# Tuning a nanobody against an LppP/LprE family lipoprotein

The target is an LppP/LprE family lipoprotein from Actinomycetes, possibly a single domain of it: MDFEWAPEQAELENYDNCAALSWILITARGGTVSTPWQIILFHQGEFIGTATYTSFGFYPNVSRIDDASIEVDYRYPLEGEGNAGASGSAISTFTYDEATGEVIHAGEFPPTQ

The starting binder is a nanobody: QVQLQESGGGLVQAGGSLRLSCAASGSDSSIAVAGWYRQAPGKQRELVAVIYGDATVYADSVKGRFTISRDNAKNTVYLQMDSLRPEDTAVYYCNALLDDNLFKPYWGQGTQVTVSS

Folding the sequences together gives this model.
Amino acid sequence: MDFEWAPEQAELENYDNCAALSWILITARGGTVSTPWQIILFHQGEFIGTATYTSFGFYPNVSRIDDASIEVDYRYPLEGEGNAGASGSAISTFTYDEATGEVIHAGEFPPTQ
Amino acid sequence: QVQLQESGGGLVQAGGSLRLSCAASGSDSSIAVAGWYRQAPGKQRELVAVIYGDATVYADSVKGRFTISRDNAKNTVYLQMDSLRPEDTAVYYCNALLDDNLFKPYWGQGTQVTVSS
């Protein structure tokens, strides 16, 4: 089963030009190596940045909290797991702050960022 | 000072093609994320396409007709627009994040595309 070319469609479904915060989930393809995942953030449809400076090697589970906030469950391997394991969980929230026009992070990132 | 320079807009008949360019200058940093937006008179600005590395995302209204691409050596992003329709008439804006600050978007000033029937 070789169904690898729908991620662009799925990632766009969370773009919302009416929301204070919405996102596109995207993975970068570099020259020779697997690419990490990154979360692209939008305010009222306009591009405002990425969630983090670095991208992470596991698919982040993103869910909406409210119009201006999202929760991200970053997965990572615990000590002793191979790179296929991802039992670790670091929960972050990202919130668009109307007063500053910035995105505010709270919570945790994976321990080896 | 970082600048995004757009070019390639103009007047074209329906069914025709245009290629827009967006070149980043004023920094040694490479484009990390780039996108194209468009705004027709009296309408909200809408997302057309995004590129991150080699990954691309398109609005449904342009999928199959438009192609976003990049040339890292020239620090330039392109939008190839084929099978143009009158409803593609708009000012097209590029935006980008550079590798040195993924939280500071830069915007071009826009280039007009007019598709006549």

The site is a largely hydrophobic patch that includes the target's Leu12 on a helix and Ile26, Ile40 and Phe47 on strands. The binder's CDR3 follows the Phe47 strand toward target Tyr53, while CDR2 sits by Leu12 and Ile26. Numbering is sequential along each chain, not an antibody scheme.

All structures and binding effects here are predictions, not experimental findings. Each design makes swaps in the best binder so far, the parent.

1. Aspartate 54 goes to asparagine and valine 57 to methionine, both in CDR2. Asp54 grazes target Gly30, and Val57 rests on target Leu12. When these swaps enter the parent, predicted binding declines sharply. No reliable pose emerges, so neither swap can be singled out, and both are dropped.

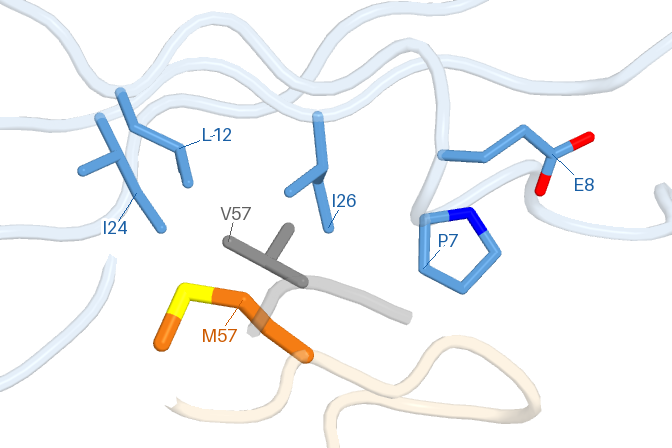
Valine 57 to methionine near target Leu12, Ile24 and Ile26, with the old side chain gray, the new one orange and target residues blue. In every panel, a dashed line is a polar contact in that particular model; some don't hold up in repeat predictions, and the text doesn't count them.

2. Valine 33 goes to glutamate and valine 57 to threonine. Val33, in CDR1, touches target Ile40 and Phe47, while Val57 meets Leu12. With this pair, predicted binding gets much worse, and the parent stays. The complex cannot be placed with confidence. Both swaps put polar groups against greasy surface, where shedding water is probably costly.

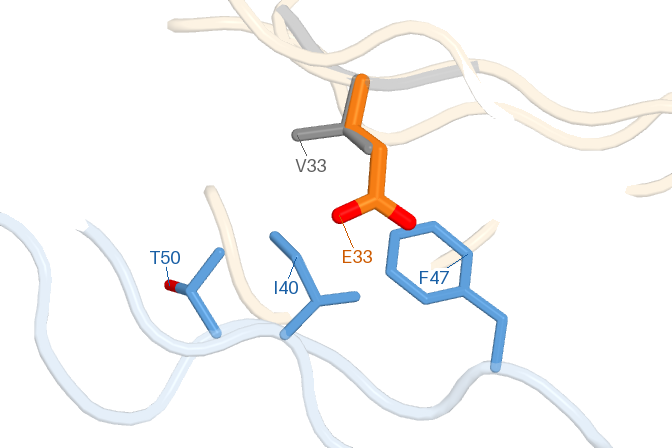
Valine 33 to glutamate, laid onto the parent's pose, by target Ile40 and Phe47.

3. Threonine 56 goes to serine and phenylalanine 103 to tyrosine. Thr56 has no lasting target contact, while Phe103, in CDR3, lies against target Thr52 and Tyr53. These swaps would seem to leave predicted affinity far lower, so neither is kept. No dependable pose forms, and the contacts don't explain why such modest changes cost so much.

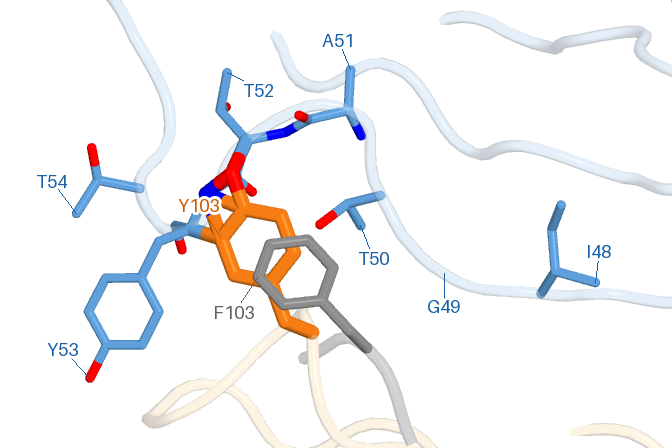
Phenylalanine 103 to tyrosine beside target Thr52 and Tyr53.

4. Tyrosine 58 goes to methionine and asparagine 95 to valine. Tyr58 only brushes target Leu12, and Asn95 sits on target Phe47. The prediction flags an affinity gain, and this becomes the parent. Both new residues keep the old contacts. Valine plausibly suits an aromatic ring better than a polar amide does, though Met58 may contribute too.

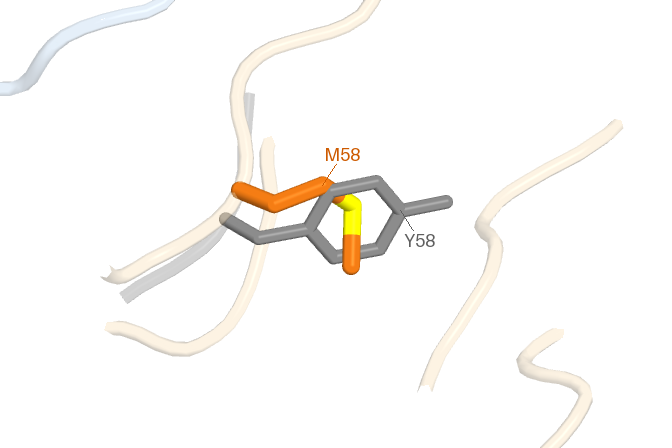
Tyrosine 58 to methionine, with no target residue close enough to draw.

5. Alanine 34 goes to valine and valine 57 to methionine. Ala34 skims target Phe47, and Val57 touches target Ala10 and Leu12. With both introduced, predicted binding declines, and the parent stands. Val34 makes no steady contact, while Met57 keeps Leu12 and trades Ala10 for Ile24. Methionine may fit here less neatly than compact valine, but it is not tested alone.

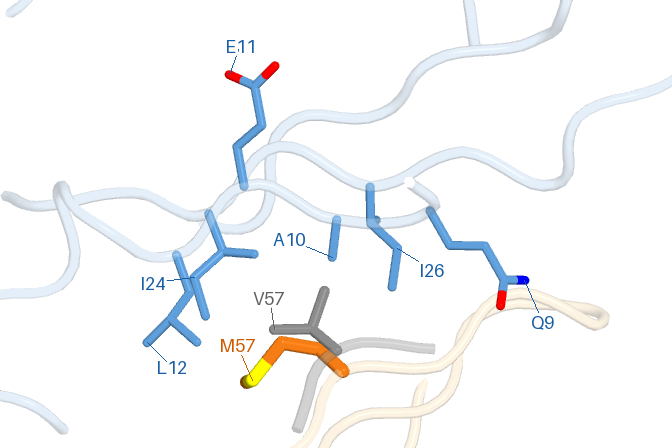
Valine 57 to methionine among target Ala10, Leu12 and Ile24.

6. Phenylalanine 103 goes to arginine. In this parent, the ring only skirts the target stretch from Ile48 to Tyr53. Here predicted binding gets better, and Arg103 is carried forward. It hydrogen bonds to the backbone of target Thr50, Ala51 and Val103, and leans on that valine. The gain likely comes from a long side chain delivering donors to backbone carbonyls, which phenylalanine cannot do.

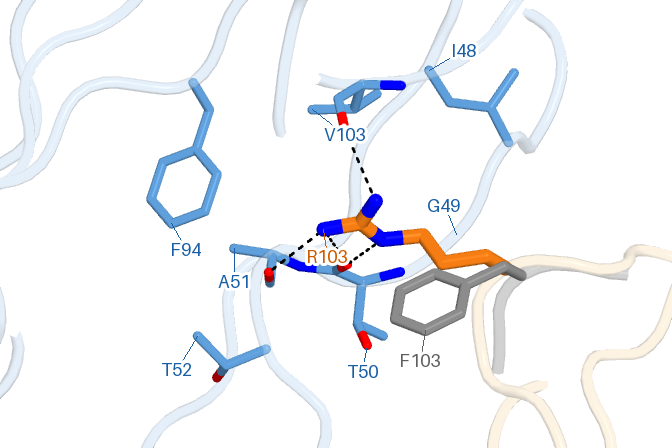
Phenylalanine 103 to arginine near target Thr50, Ala51 and Val103.

7. Tyrosine 52 goes to isoleucine and aspartate 54 to glutamine. Tyr52 lies across target Ile26, Ala28 and Gln38, while Asp54 is at the fringe, by Ala28 and Arg29. The pair appears to leave predicted affinity much lower and is discarded. No trustworthy pose remains. Losing the broad ring is a plausible cause, though position 54 changes too.

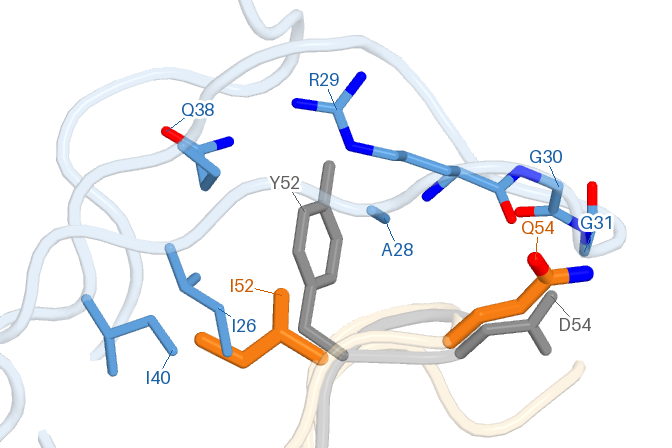
Tyrosine 52 to isoleucine and aspartate 54 to glutamine, laid onto the parent's pose, near target Ile26, Ala28 and Gln38.

8. Alanine 32 goes to serine and valine 50 to leucine. Ala32 makes no regular target contact, and Val50 touches target Phe47. The prediction flags essentially no change in affinity, so the parent stays. Ser32 remains idle, and Leu50 meets target Ile40 and Phe42 instead. In CDR3, binder Leu97 and Leu102 pick up contacts, but Asp99 loses its backbone hydrogen bond to target Tyr53. These trades may simply cancel.

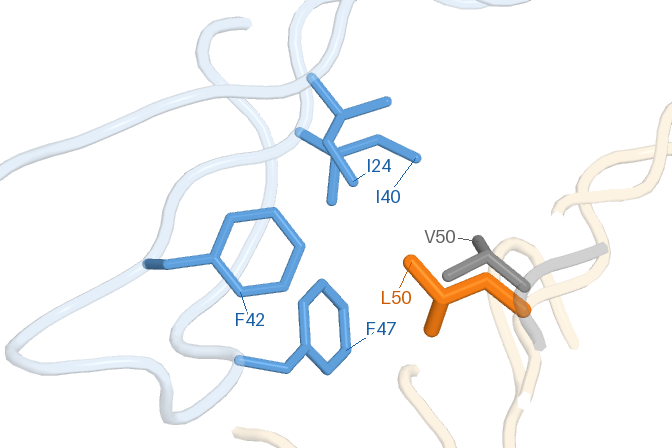
Valine 50 to leucine among target Ile40, Phe42 and Phe47.

9. Leucine 97 goes to methionine and leucine 102 to phenylalanine. Leu97 covers target Gly49, while Leu102 touches Tyr53 and shares a backbone hydrogen bond with target Thr50. When both are introduced, predicted binding improves, giving a new parent. Met97 spans target Phe47, Gly49 and Thr50. Phe102 keeps the backbone bond and spreads over Ala51, Thr52 and Tyr53. The pair's wider coverage probably outweighs packing lost at binder Val33, Tyr37 and Val50.

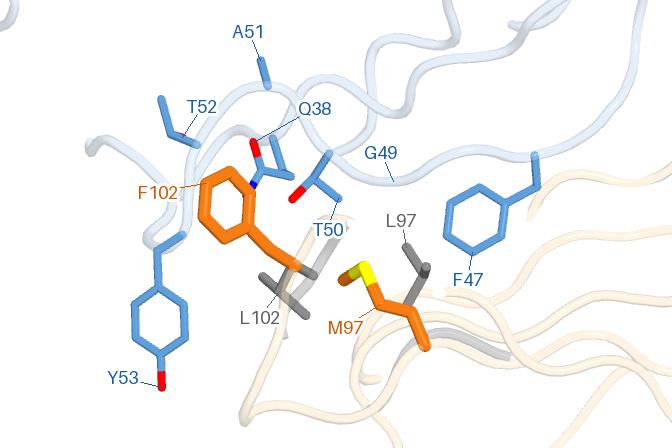
Leucine 97 to methionine and leucine 102 to phenylalanine along the target from Phe47 to Tyr53.

10. Tyrosine 52 goes to phenylalanine and phenylalanine 102 to leucine. Tyr52 contacts target Ile26 and Gln38, and Phe102 covers Ala51 through Tyr53. For this pair, predicted binding gets far worse, and the parent is retained. No convincing pose is found. Earlier parents docked with Leu102, so suspicion falls on the missing hydroxyl at 52, which may suit polar Gln38.

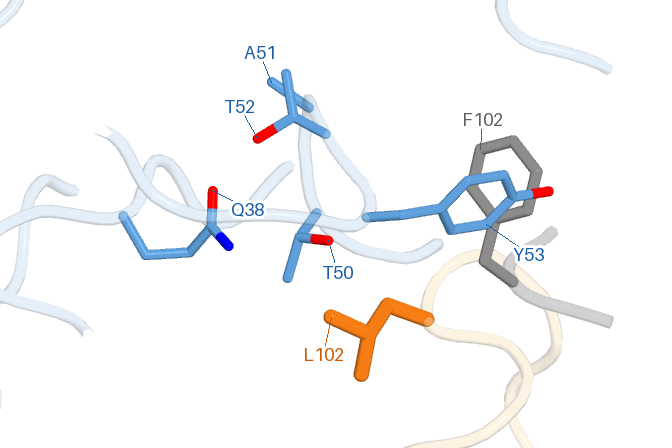
Phenylalanine 102 to leucine beside target Ala51, Thr52 and Tyr53.

11. Methionine 97 goes to tryptophan. Met97 lies along target Phe47, Gly49 and Thr50. This single swap would seem to leave predicted affinity far lower, so methionine stays. The binder no longer settles into a credible pose. Leucine and methionine both fit here, suggesting that the rigid indole is too bulky to lie against the strand.

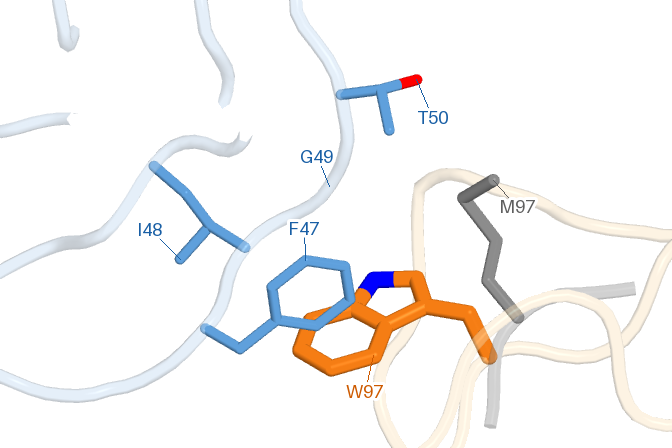
Methionine 97 to tryptophan by target Phe47, Gly49 and Thr50.

12. Phenylalanine 102 goes to leucine and arginine 103 to glycine. Phe102 covers target Ala51 through Tyr53, and Arg103 bonds to the backbone of target Thr50, Ala51 and Val103. The prediction flags an affinity loss, and the parent holds. Leu102 keeps its backbone bond but gives up Ala51 and Thr52, while Gly103 merely grazes target Ile48 and Gly49. Losing arginine's bonds and the ring's coverage together likely explains the drop.

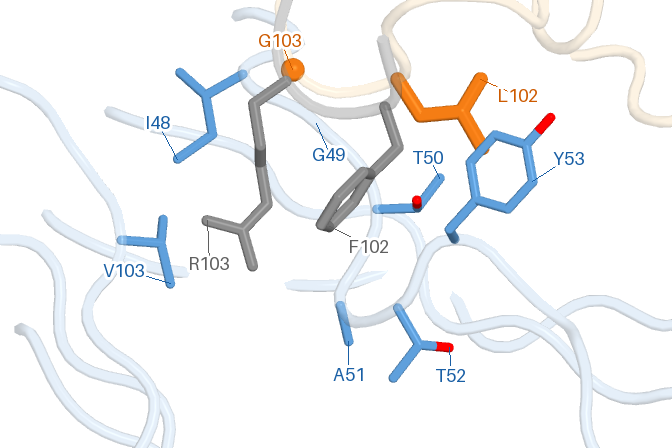
Phenylalanine 102 to leucine and arginine 103 to glycine near target Thr50, Tyr53 and Val103.

13. Tyrosine 52 goes to isoleucine and valine 57 to lysine. Tyr52 meets target Ile26 and Gln38, and Val57 nestles among Glu11, Leu12 and Ile26. Once these go in, predicted binding falls steeply, and both are rejected. The pose is too uncertain to read. Either losing the ring or pushing a charge against Leu12 and Ile26 could be responsible, despite the nearby glutamate.

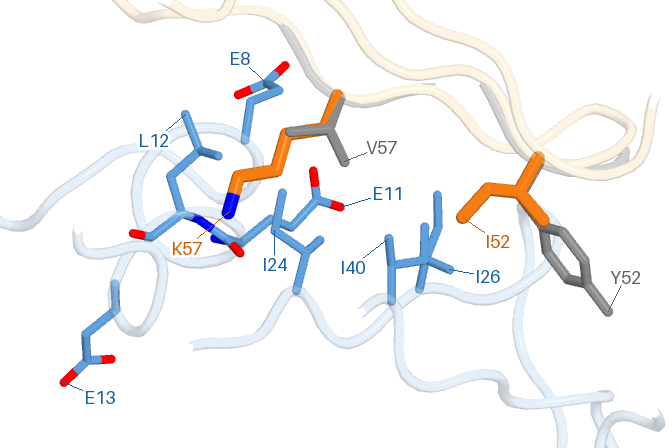
Tyrosine 52 to isoleucine and valine 57 to lysine, laid onto the parent's pose, near target Glu11, Leu12 and Ile26.

14. Threonine 56 goes to alanine. Thr56 lightly touches target Glu11 and Ile26. With this swap, predicted binding stays about where it was, and the parent is unchanged. Ala56 still brushes Ile26. Binder Asp54 gains a hydrogen bond to the backbone of target Arg29, while Val57 slips off Ile26. The threonine side chain seems to contribute little.

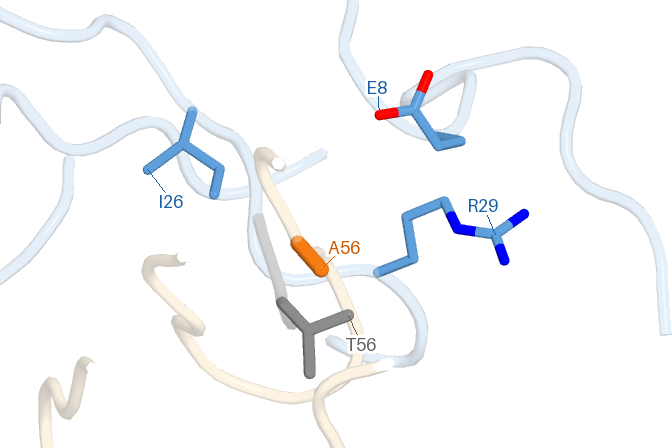
Threonine 56 to alanine near target Glu8, Ile26 and Arg29.

15. Alanine 59 goes to valine and proline 105 to phenylalanine. Ala59 grazes target Leu12, and Pro105 rests on target Phe47 and Ile48. The swaps appear to leave predicted affinity lower and are not kept. Val59 remains marginal, and Phe105 adds target Gly49. Contacts reshuffle, with binder Tyr37, Leu47 and Val50 packing against target Phe47 as Met97 leaves it. The larger ring may disturb CDR3's fit, though its effect is not isolated.

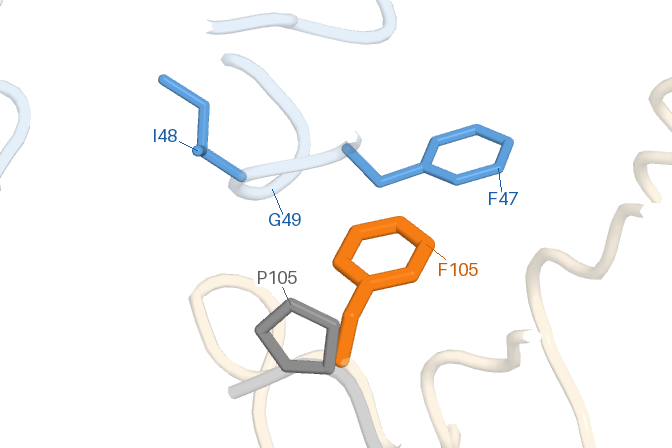
Proline 105 to phenylalanine against target Phe47, Ile48 and Gly49.

16. Alanine 55 goes to isoleucine and aspartate 99 to lysine. Ala55 touches target Ile26 and Ala28, and Asp99 makes a backbone hydrogen bond to target Tyr53. The prediction flags weaker affinity, so the parent stays. Ile55 adds target Thr27, Lys99 keeps the bond, and binder Val33 regains Ile40. These contacts don't account for the loss.

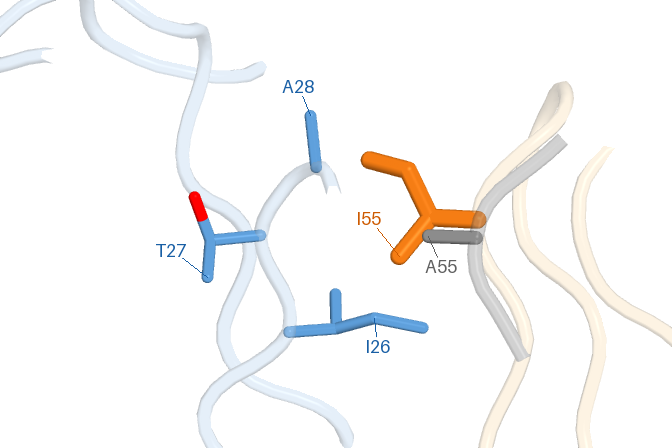
Alanine 55 to isoleucine beside target Ile26, Thr27 and Ala28.

17. Phenylalanine 102 goes to histidine and arginine 103 to tyrosine. Phe102 lies over target Ala51 through Tyr53, and Arg103 bonds to the target backbone nearby. When this pair is introduced, predicted binding declines, and the parent remains. His102 adds hydrogen bonds to target Thr50. Tyr103 touches target Val103 but makes none of arginine's bonds, and binder Asp99 loses its bond to Tyr53. Histidine's new bonds apparently cannot cover those losses.

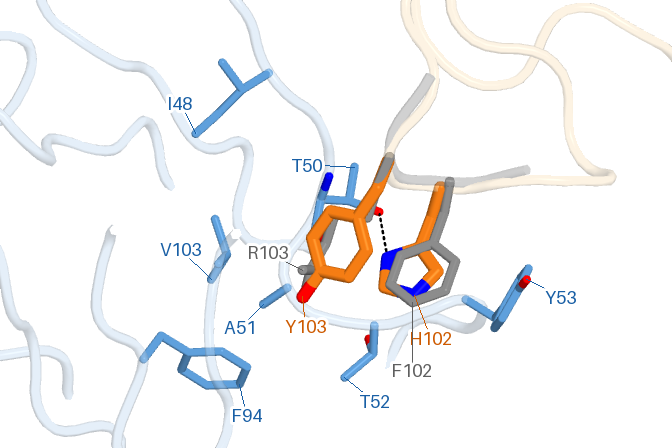
Phenylalanine 102 to histidine and arginine 103 to tyrosine near target Thr50, Tyr53 and Val103.

The best overall is design 9, carrying Met58, Val95, Met97, Phe102 and Arg103. It has a confidently modelled interface and is predicted to bind far better than the start: QVQLQESGGGLVQAGGSLRLSCAASGSDSSIAVAGWYRQAPGKQRELVAVIYGDATVMADSVKGRFTISRDNAKNTVYLQMDSLRPEDTAVYYCVAMLDDNFRKPYWGQGTQVTVSS

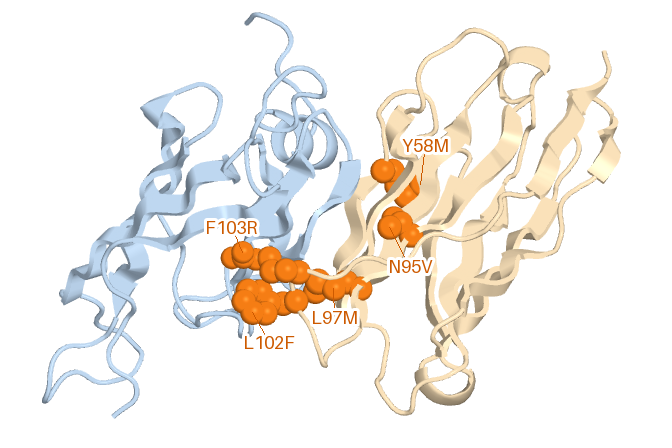
The final complex, with the target pale blue, the binder pale orange and side chains that differ from the start as orange spheres.

So what does this target want? The predictions favor nonpolar side chains of moderate size around its Phe47, supplied by binder Val33, Val95, Met97 and Pro105, while framework Tyr37 hydrogen bonds to the target backbone. Further along, they favor phenylalanine at binder position 102, covering target Ala51 through Tyr53 and keeping the backbone bond to Thr50. Arginine at 103, which bonds to the target backbone, is the one gain traced to a single swap.

In CDR2, the predictions favor keeping Tyr52 against target Ile26 and Gln38, and compact Val57 against Leu12. Every design that changes either fares worse, though always with a second swap alongside. They argue against tryptophan at 97 and, less directly, against charges facing the hydrophobic patch. Extra contacts alone are a poor guide, since designs with larger side chains at 55 or 105 touch more target residues there yet are predicted to bind less well.